Editing a minibinder against a Bacillales TIR domain-containing protein

The target, a TIR domain-containing protein from Bacillales: MWRMPYMNKKIIRKTSSQFRRISAQFLSMESEEEFNFLEDLLNFIDGDVILSDYIKKCSINQYDIAATISEKPTWRPLVLPSGIEQVVSYVYQLLNYFKENPNKFRGMVLYYTSDKSYREKYQAFTRKTVAPFINYLLNYLEVCLIDADIDDSNEQNKNTKVFLSYCSKDSAIADIVDTQLQEVLIPYGIYISRDERDVMYKESFKDFMNSIEEHDFVVMIVSDSYLKSRPCMYEVLEIMKNRKYEKKMLFIVLSENERPFYKGIDDDFLVGANVYNVAGRIAYAKYWAREESNLQELIQSIDSPLNTIEPIKELKIIKKILMDIDEFTSMLADRKGISFQKMKESNFAPIIELLVSV

The starting binder, 77 residues long: RKYTLEDVKKLEKLLEEYKDLPGNFKEPAQMFIENFRESVEDPDASEKDIEDQLNMFVYFMMSADDGFEEKVKKLLS

A model of the two together, with the target as the first chain:
């Protein structure tokens, strides 16, 4: 069974809106002076993936259009075949014949009915022969919208995963997000894959990066611990290097309001990511500068050069984090970060909007 | 007046060269040339009305003969 490949409802709505406009233009034809409206209609259909694929599906029958026109009874409309797909195929072939034979079009319209004016003759043709074709294409686009709603619930769009990335210290918040977001995602057939990042193991990180497909989404829980985590920061910065994921990344920014969800933490333990003021962002840059200095001193204390290979690789990672941390925390504050409270209050609407808009 | 009864007679004679038109083309051709004649004979017809009737005849005949418009231009020049 032919099925539309991955289709976004936004793309289908855009095609429908544009096709309605071009169709209204064609149906307004009153004389031969507007022959370009026929060309515009066919060029739009042929250039649109959704409509051209549907036309190909319907094009099982070949019609001898020249014979059909030569046999047309005087002053009577063309007889359409029975069946939706047959009408779509017939009228498409008819319009292409007229595109290639403008004089045949002009002549046929003049004896299409016995009405006397150009306007009446042209509107009789467009209304009686072509309008059914236009309406069937519009109805097909409506079926595509309905199927996209069903497919959002089913497996065709549901190879899509939402990867939930978080620091192990934030597992209580991750459990809440996992549970509540999953309830919202079930109708779309989308399941959460958790990525708890505790260590800098190449194999584990490489497996995670290899498991992310182009259509997947990443939701990151950003806390003070996250911004101070070597594995978490390395991960987010590596994902952001790939521009195709930029629009598919969302950040849930924690504040001290989430403190009640944590157990066994000291009074000086920070939950919230302090990114919404300059002093807070500078503090994270200072944190990574101290991490760099501390590791550099430790490397200098190592007696054997062969024992410095892995520490030097870690130092390179810290230097990269330090280079990018100010830009990253500014990006969270300016446009990408959404508070946990706002996510809960909206029942994760920003995530759902992203899933249906892309 | 741009078109006269003499022009109608010229076009009626030109149409006689198309004796082999199929019946479903012959009837409309005769109707369109008669409509043009009626518009020329009507003292109240506007020049636009007359031109529209001529254009219907010419455009219809172009479906049988792509060169018909040029023949009319030469004939009525």
């Amino acid at each position: 069974m032919w099925r539309m490949p991955y289709m976004n409802k936004k793309i289908i709505r855009k095609t429908s809106s544009q096709f309605r406009r071009i169709s209204a233009q064609f149906l307004s034809m009153e004389s031969e002076e507007e022959f370009n409206f026929l060309e515009d209609l066919l060029n739009f259909i042929d250039g649109d993936v959704i409509l051209s694929d549907y036309i190909k599906k319907c094009s099982i029958n070949q019609y001898d259009i020249a014979a059909t026109i030569s046999e047309k009874p005087t002053w009577r409309p063309l007889v359409l075949p029975s069946g939706i797909e047959q009408v779509v195929s017939y009228v498409y072939q008819l319009l292409n014949y007229f595109k290639e034979n403008p004089n045949k079009f002009r002549g046929m319209v003049l004896y299409y009915t016995s009405d006397k004016s150009y306007r009446e003759k042209y509107q009789a043709f467009t209304r009686k022969t072509v309008a059914p074709f236009i309406n069937y294409l519009l109805n097909y686009l409506e079926v595509c919208l309905i199927d996209a709603d069903i497919d959002d619930s089913n497996e065709q769009n549901k190879n899509t995963k939402v990867f939930l990335s978080y620091c192990s210290k934030d597992s209580a918040i991750a459990d809440i997000v996992d549970t509540q977001l999953q309830e919202v995602l079930i109708p779309y057939g989308i399941y959460i894959s958790r990525d708890e990042r505790d260590v800098m193991y190449k194999e584990s990180f490489k497996d995670f990066m290899n498991s992310i497909e182009e259509h997947d989404f990443v939701v990151m829980i950003v806390s003070d611990s996250y911004l101070k985590s070597r594995p978490c920061m390395y991960e987010v910065l590596e994902i952001m290097k790939n521009r195709k994921y930029e629009k598919k990344m969302l950040f849930i920014v924690l504040s001290e309001n989430e403190r009640p969800f944590y157990k066994g933490i000291d009074d000086d333990f920070l939950v919230g990511a302090n990114v919404y003021n300059v002093a807070g962002r500078i503090a994270y840059a200072k944190y990574w500068a101290r991490e760099e200095s501390n590791l550099q001193e430790l490397i200098q204390s190592i007696d054997s050069p062969l024992n410095t290979i892995e520490p030097i690789k870690e130092l390179k990672i810290i230097k990269k984090i330090l280079m990018d941390i100010d830009e990253f925390t500014s990006m969270l504050a300016d446009r990408k970060g959404i508070s946990f409270q706002k996510m809960k209050e909206s029942n994760f609407a920003p995530i759902i909007e992203l899933l249906v808009s892309v | 007046r741009k078109y006269t009864l003499e022009d109608v007679k010229k076009l009626e004679k030109l149409l006689e060269e198309y004796k082999d038109l199929p019946g479903n083309f012959k009837e409309p051709a005769q109707m369109f040339i008669e409509n043009f004649r009626e518009s020329v004979e009507d003292p109240d017809a506007s020049e636009k009305d007359i031109e529209d009737q001529l254009n219907m005849f010419v455009y219809f005949m172009m479906s049988a003969d792509d060169g018909f418009e040029e023949k009319v231009k030469k004939l009525l020049s």

The site on the target included Ile69 to Glu71 and the adjoining loop carrying Lys72, Thr74 and Trp75, a stretch from Asn103 to Lys121, and Glu32. The binder faced it with its second and third helices. Each trial edited the best design so far, the incumbent. All structures and outcomes here are computed predictions, and none comes from an assay.

Trial 1 made Phe25Pro, Asp52Asn, Tyr59Pro and Met62Ile. Binder Phe25 had grazed target Ser70 and Tyr111, Asp52 lay against target Tyr118, Tyr59 hydrogen-bonded to target Glu32, and Met62 rested on target Asn103. Predicted affinity was far lower than the incumbent's, and no reliable pose emerged. Proline lacks the amide hydrogen that a helix needs, so one in each binding helix was a plausible cause.

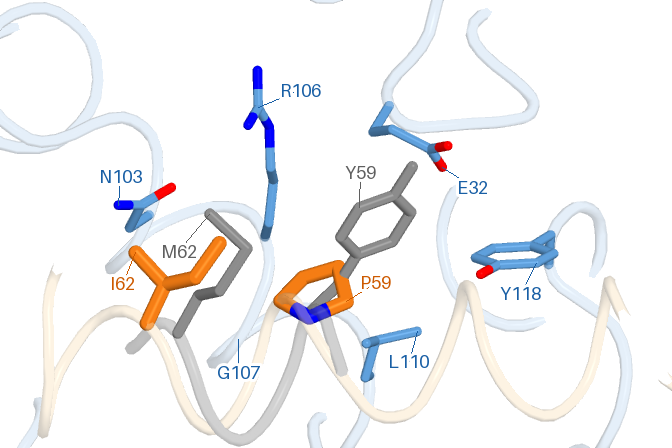
Tyr59Pro and Met62Ile laid onto the earlier pose near target Glu32, Asn103 and Arg106, with old side chains gray, new ones orange and target residues blue. Each close-up shows one of several predicted models, with close polar atoms joined by dashes; the description keeps to bonds found in a majority of the models.

Trial 2 made Pro28His and Ser63Thr. Binder Pro28 had nestled against target Thr74, Trp75 and Tyr111, and the backbone of Ser63 hydrogen-bonded to target Lys104. According to the model, the pair likely diminished binding greatly, and the binder could not be placed with confidence. Histidine may have been too bulky for proline's niche, though the β-branched threonine could also have strained its helix.

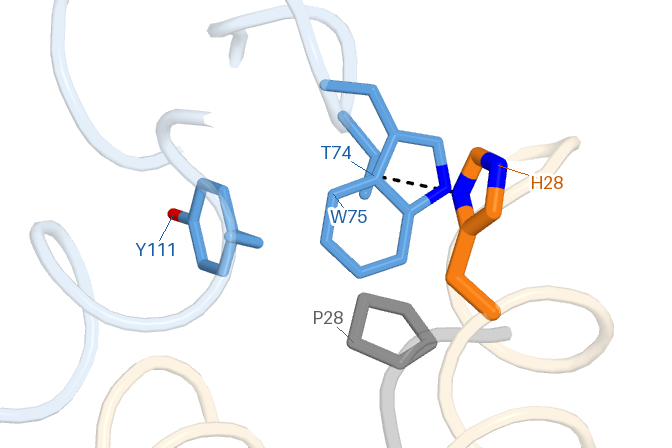
Pro28His with target Thr74, Trp75 and Tyr111.

Trial 3 made Met31Gln and Met62Asn, replacing the methionines that lay on target Trp75 and Asn103, respectively. The modelled complex held together more tightly, and the variant became the incumbent. Gln31 stayed on the tryptophan, while Asn62 only brushed target Asn103 and Arg106. Binder Phe25, Met56 and Tyr59 gained packing on target Ser70, Lys121 and Arg106, respectively, although binder Asp66 lost its hydrogen bond to target Asn103. The gain may have come from this slight reseating and could not be assigned to either edit.

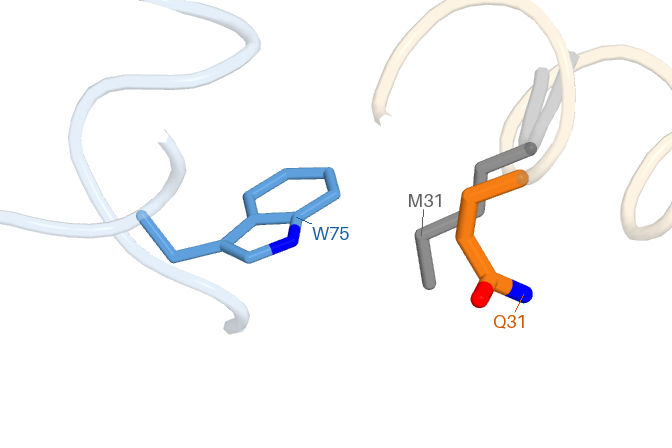
Met31Gln with target Trp75.

Trial 4 made Gln53Arg and Tyr59Gln. Binder Gln53 had just reached target Lys116, while Tyr59 bonded to target Glu32 and packed on it and Arg106. The pair was predicted to be about neutral for binding and was not kept. Arg53 found no lasting partner. Gln59 preserved the hydrogen bond without the packing, and binder Glu69 lost a salt bridge to target Arg106. The aromatic ring seemed dispensable with an amide there to donate the bond.

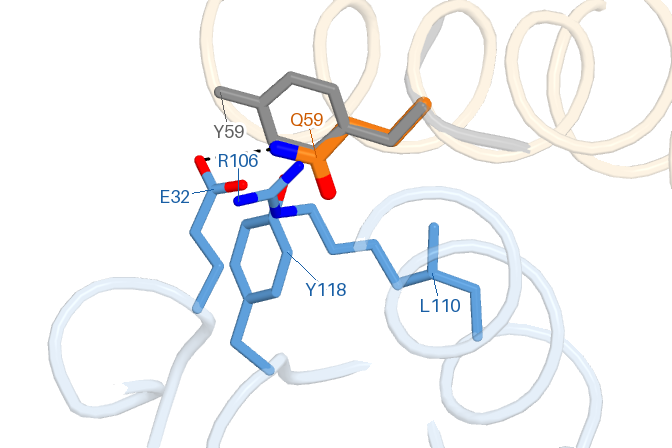
Tyr59Gln with target Glu32, Arg106, Leu110 and Tyr118.

Trial 5 made Glu27Asp, Gln31Glu, Asp52Ser and Asn62Gly. Binder Glu27 had packed on target Thr74 and hydrogen-bonded to target Trp75, where Gln31 also lay. Asp52 rested on target Tyr118, and Asn62 brushed target Asn103 and Arg106. This set tended to worsen modelled binding. Glu31 kept its packing, but Asp27 made no stable contact, Ser52 and Gly62 hardly reached the target, and binder Met56 came off target Lys121. The shortened side chains probably lacked reach, aspartate being one methylene shorter than glutamate.

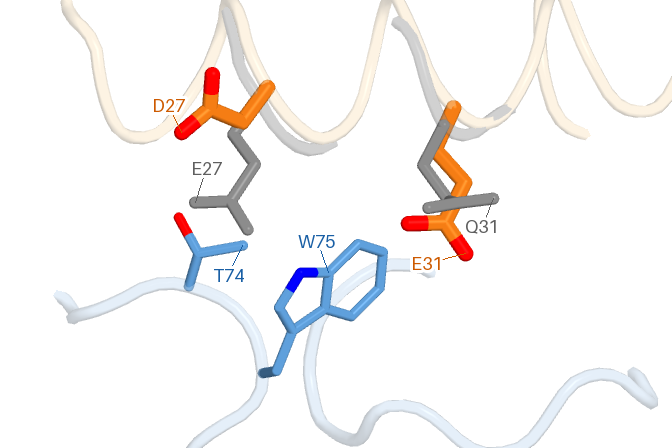
Gln31Glu and Glu27Asp with target Thr74 and Trp75.

Trial 6 made Phe25His, Lys26Gln, Asp52Asn and Tyr59Asp. Binder Phe25 had sat on target Ser70, Asp52 on target Tyr118, and Tyr59 on target Glu32 and Arg106, while Lys26 had no regular partner. Computed affinity came out far behind the incumbent's. The binder shifted, bringing His25 to target Glu142, Asn52 to target Leu80 and Ser82, and Asp59 to target Ile84, and giving up contacts with target Thr74, Trp75 and Leu110. In the old pose Asp59 would have faced target Glu32, so charge repulsion may have contributed.

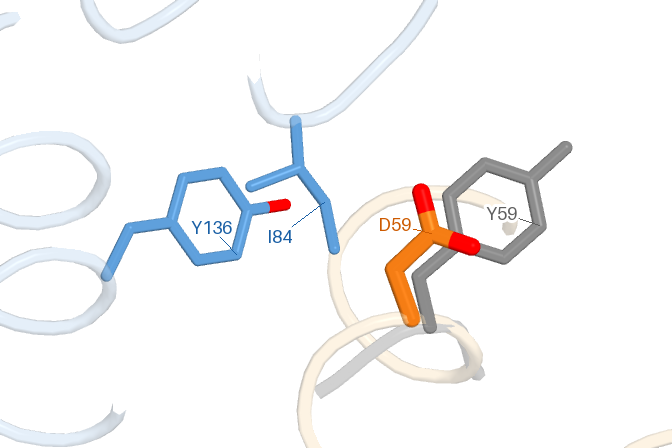
Tyr59Asp with target Ile84 and Tyr136, the earlier binder laid onto the variant's pose.

Trial 7 combined Glu34Gln and Asn35Asp with the previously tried Gln53Arg and Tyr59Gln. Binder Glu34 had no steady contact, Asn35 and Gln53 both skimmed target Lys116, and Tyr59 engaged target Glu32 and Arg106. Predicted affinity was higher, and all four edits were carried forward. Asp35 formed a salt bridge with target Lys116, and Arg53 now packed on that lysine and hydrogen-bonded to its backbone. Gln59 kept the bond to target Glu32, Gln34 stayed clear of the target, and the bridge from binder Glu69 was again lost. Since the repeated pair had been neutral alone, the added pair seemed to make the difference, most plausibly by Asp35 holding the lysine where Arg53 could meet it.

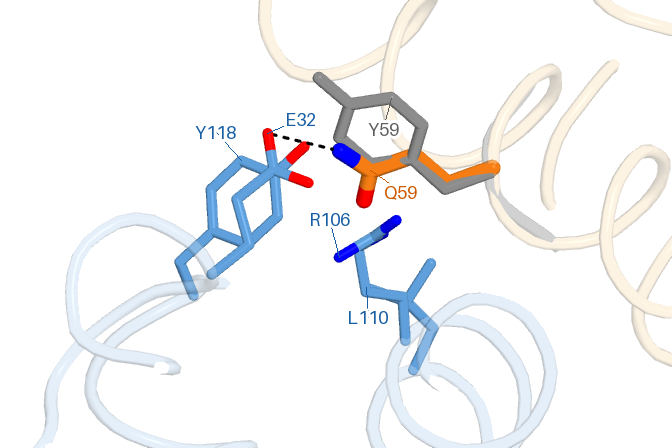
Tyr59Gln with target Glu32, Arg106, Leu110 and Tyr118.

Trial 8 made Phe25Leu, Phe32Val, Arg53Ser and Asp66Gly. Binder Phe25 had packed on target Ser70, Phe32 on target Trp75 and Leu110, and Arg53 on target Lys116, with Asp66 just touching target Asn103. The model indicated that binding was likely much diminished, and it offered no trustworthy pose. Every edit removed bulk. Valine probably could not span the hydrophobic patch that phenylalanine had covered, nor serine reach the lysine.

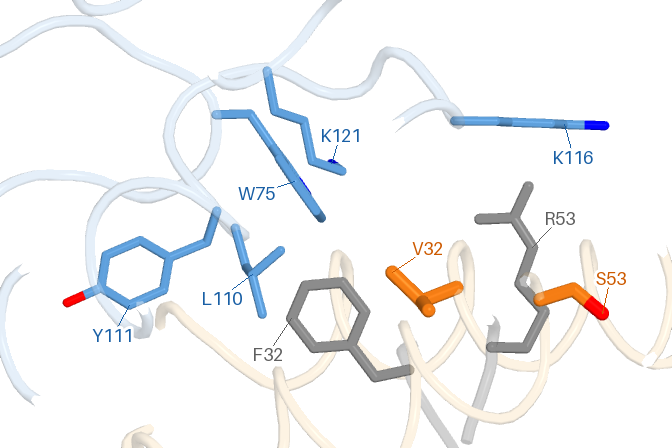
Phe32Val and Arg53Ser with target Trp75, Leu110, Tyr111, Lys116 and Lys121.

Trial 9 made Pro28Lys and Phe60Met. Both original residues had touched target Tyr111, the proline also lying on target Thr74 and Trp75. The variant was predicted to bind far less tightly than the incumbent, with no dependable placement. As in trial 2, a large polar residue at position 28 may have crowded the aromatic patch, but the loss of the Phe60 ring could have mattered too.

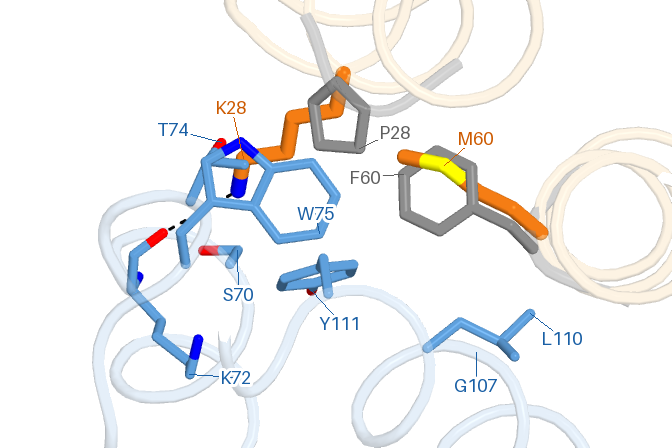
Pro28Lys and Phe60Met with target residues including Thr74, Trp75, Leu110 and Tyr111.

Trial 10 made Glu27Lys and Asp52Ser, at residues that had contacted target Thr74 and Trp75 and target Tyr118, respectively. The pair was computed to be strongly unfavorable for binding. The binder took a different pose, with Lys27 unpartnered and Ser52 bonded to the backbone of target Leu80. A lysine side chain cannot accept a hydrogen bond from tryptophan, which could explain the move, although Asp52Ser had also been part of the setback in trial 5.

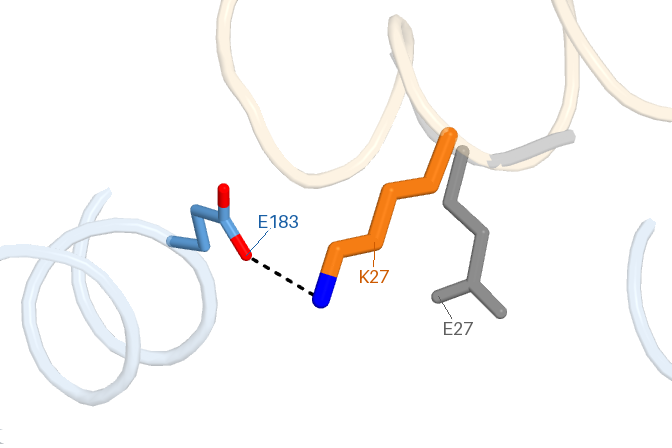
Glu27Lys with target Glu183, the earlier binder laid onto the variant's pose.

Trial 11 made Asn24Asp and Gln59Phe. Binder Asn24 had hydrogen-bonded to the backbone of target Ser70 and Lys72 and, through its own backbone, to target Thr74. Gln59 bonded to target Glu32. These edits tended to weaken predicted binding. Asp24 only grazed target Thr74, and binder Phe25 and Glu27 lost packing nearby. Phe59 traded its hydrogen bond for packing on target Glu32 and Arg106, and the bridge from binder Glu69 returned. Both edits removed a side-chain donor, and the carboxylate of Asp24 was probably a poor partner for backbone carbonyls.

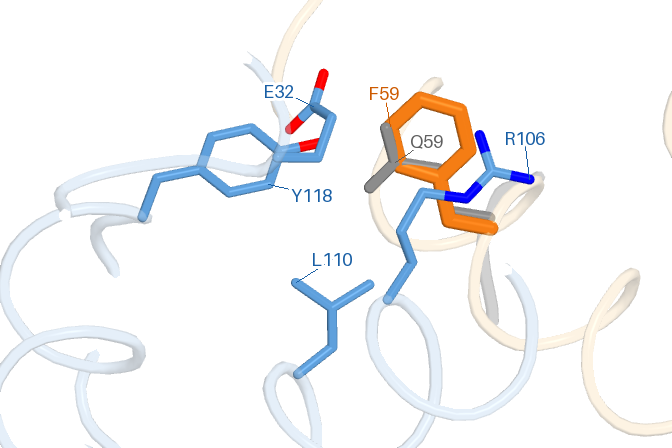
Gln59Phe with target Glu32, Arg106, Leu110 and Tyr118.

Trial 12 made Phe25Lys and Ala64Leu. Binder Phe25 had rested on target Ser70, and Ala64 made no steady contact. Modelled affinity came out ahead, making this variant the incumbent. Lys25 packed on target Ser70 and Tyr111 and hydrogen-bonded to that tyrosine and to the backbone of target Ile69. A long aliphatic stem with a donor at its tip appeared to suit the spot. Leu64 stayed off the target, though an indirect contribution could not be excluded.

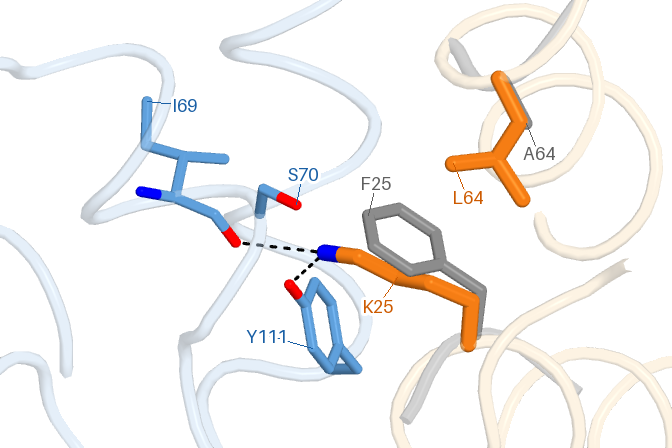
Phe25Lys and Ala64Leu with target Ile69, Ser70 and Tyr111.

Trial 13 made Asp52Asn and Ser63Tyr. Binder Asp52 had lain on target Tyr118, and Ser63 bonded through its backbone to target Lys104. Predicted affinity was similar, so the incumbent stayed. Asn52 kept its packing, suggesting that charge mattered little there. Tyr63 retained the backbone bond, packed on target Ile69, Lys104, Gly107, Met108 and Tyr111, and hydrogen-bonded to that tyrosine. Binder Lys25 swapped packing on target Ser70 for a bond to its backbone. The contacts did not explain why so much new packing brought no gain.

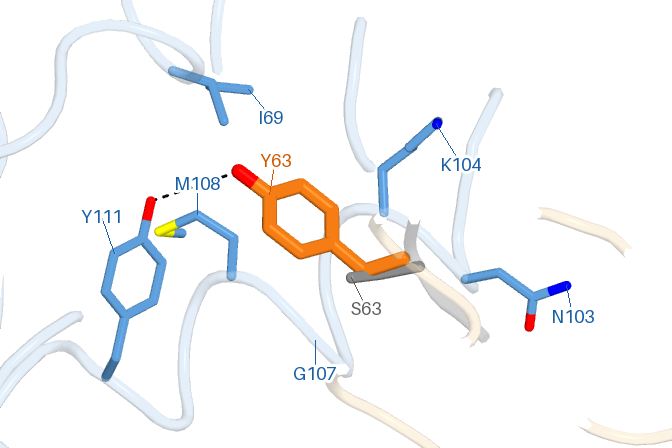
Ser63Tyr with target Ile69, Asn103, Lys104, Gly107, Met108 and Tyr111.

Trial 14 made Glu27Arg, Gln31Lys, Phe32Val and Phe60His. The first three original residues had all touched target Trp75, with Glu27 also on target Thr74 and Phe32 on target Leu110 and Tyr111. Binder Phe60 also lay on that tyrosine. By the model's account the set likely cut binding sharply, and no convincing pose remained. Losing the hydrogen-bond acceptor and both phenyl rings together probably dismantled the center of the interface.

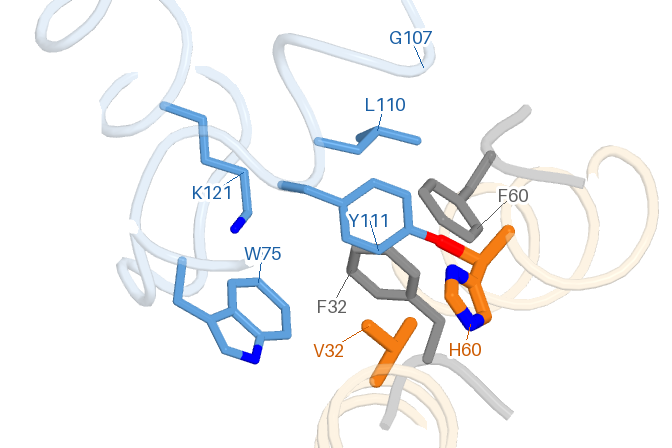
Phe32Val and Phe60His with target Trp75, Gly107, Leu110, Tyr111 and Lys121.

The best design overall came from trial 12 and carried Phe25Lys, Met31Gln, Glu34Gln, Asn35Asp, Gln53Arg, Tyr59Gln, Met62Asn and Ala64Leu. It was predicted to bind far better than the start, through a confidently modelled interface.

Its sequence: RKYTLEDVKKLEKLLEEYKDLPGNKKEPAQQFIQDFRESVEDPDASEKDIEDRLNMFVQFMNSLDDGFEEKVKKLLS

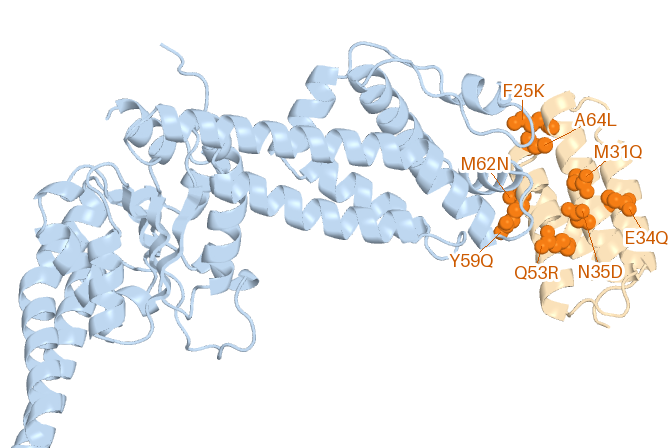
The whole final complex, with the target pale blue, the binder pale orange and side chains that differ from the start as orange spheres.

No edit was tried alone, so the preferences are inferred. The predictions favor a hydrophobic center over target Trp75, Leu110 and Tyr111, formed by a compact Pro28, aromatic Phe32 and Phe60, and Met56, which extends to target Tyr118. Around it they favor well-matched polar groups. Binder Asn24 and Lys25 supply donors to the target backbone around Ser70, and Glu27 gives target Trp75 an acceptor of sufficient reach, with Gln31 lying alongside. Asp35 and Arg53 flank target Lys116, and a donor such as glutamine or tyrosine at binder position 59 faces target Glu32. Asparagine at 52 and tyrosine at 63 appear tolerated. The predictions argue against new prolines in the binding helices, large polar residues at 28, shorter or basic residues at 27, smaller side chains at 32 and 60, and aspartate at 24 or 59.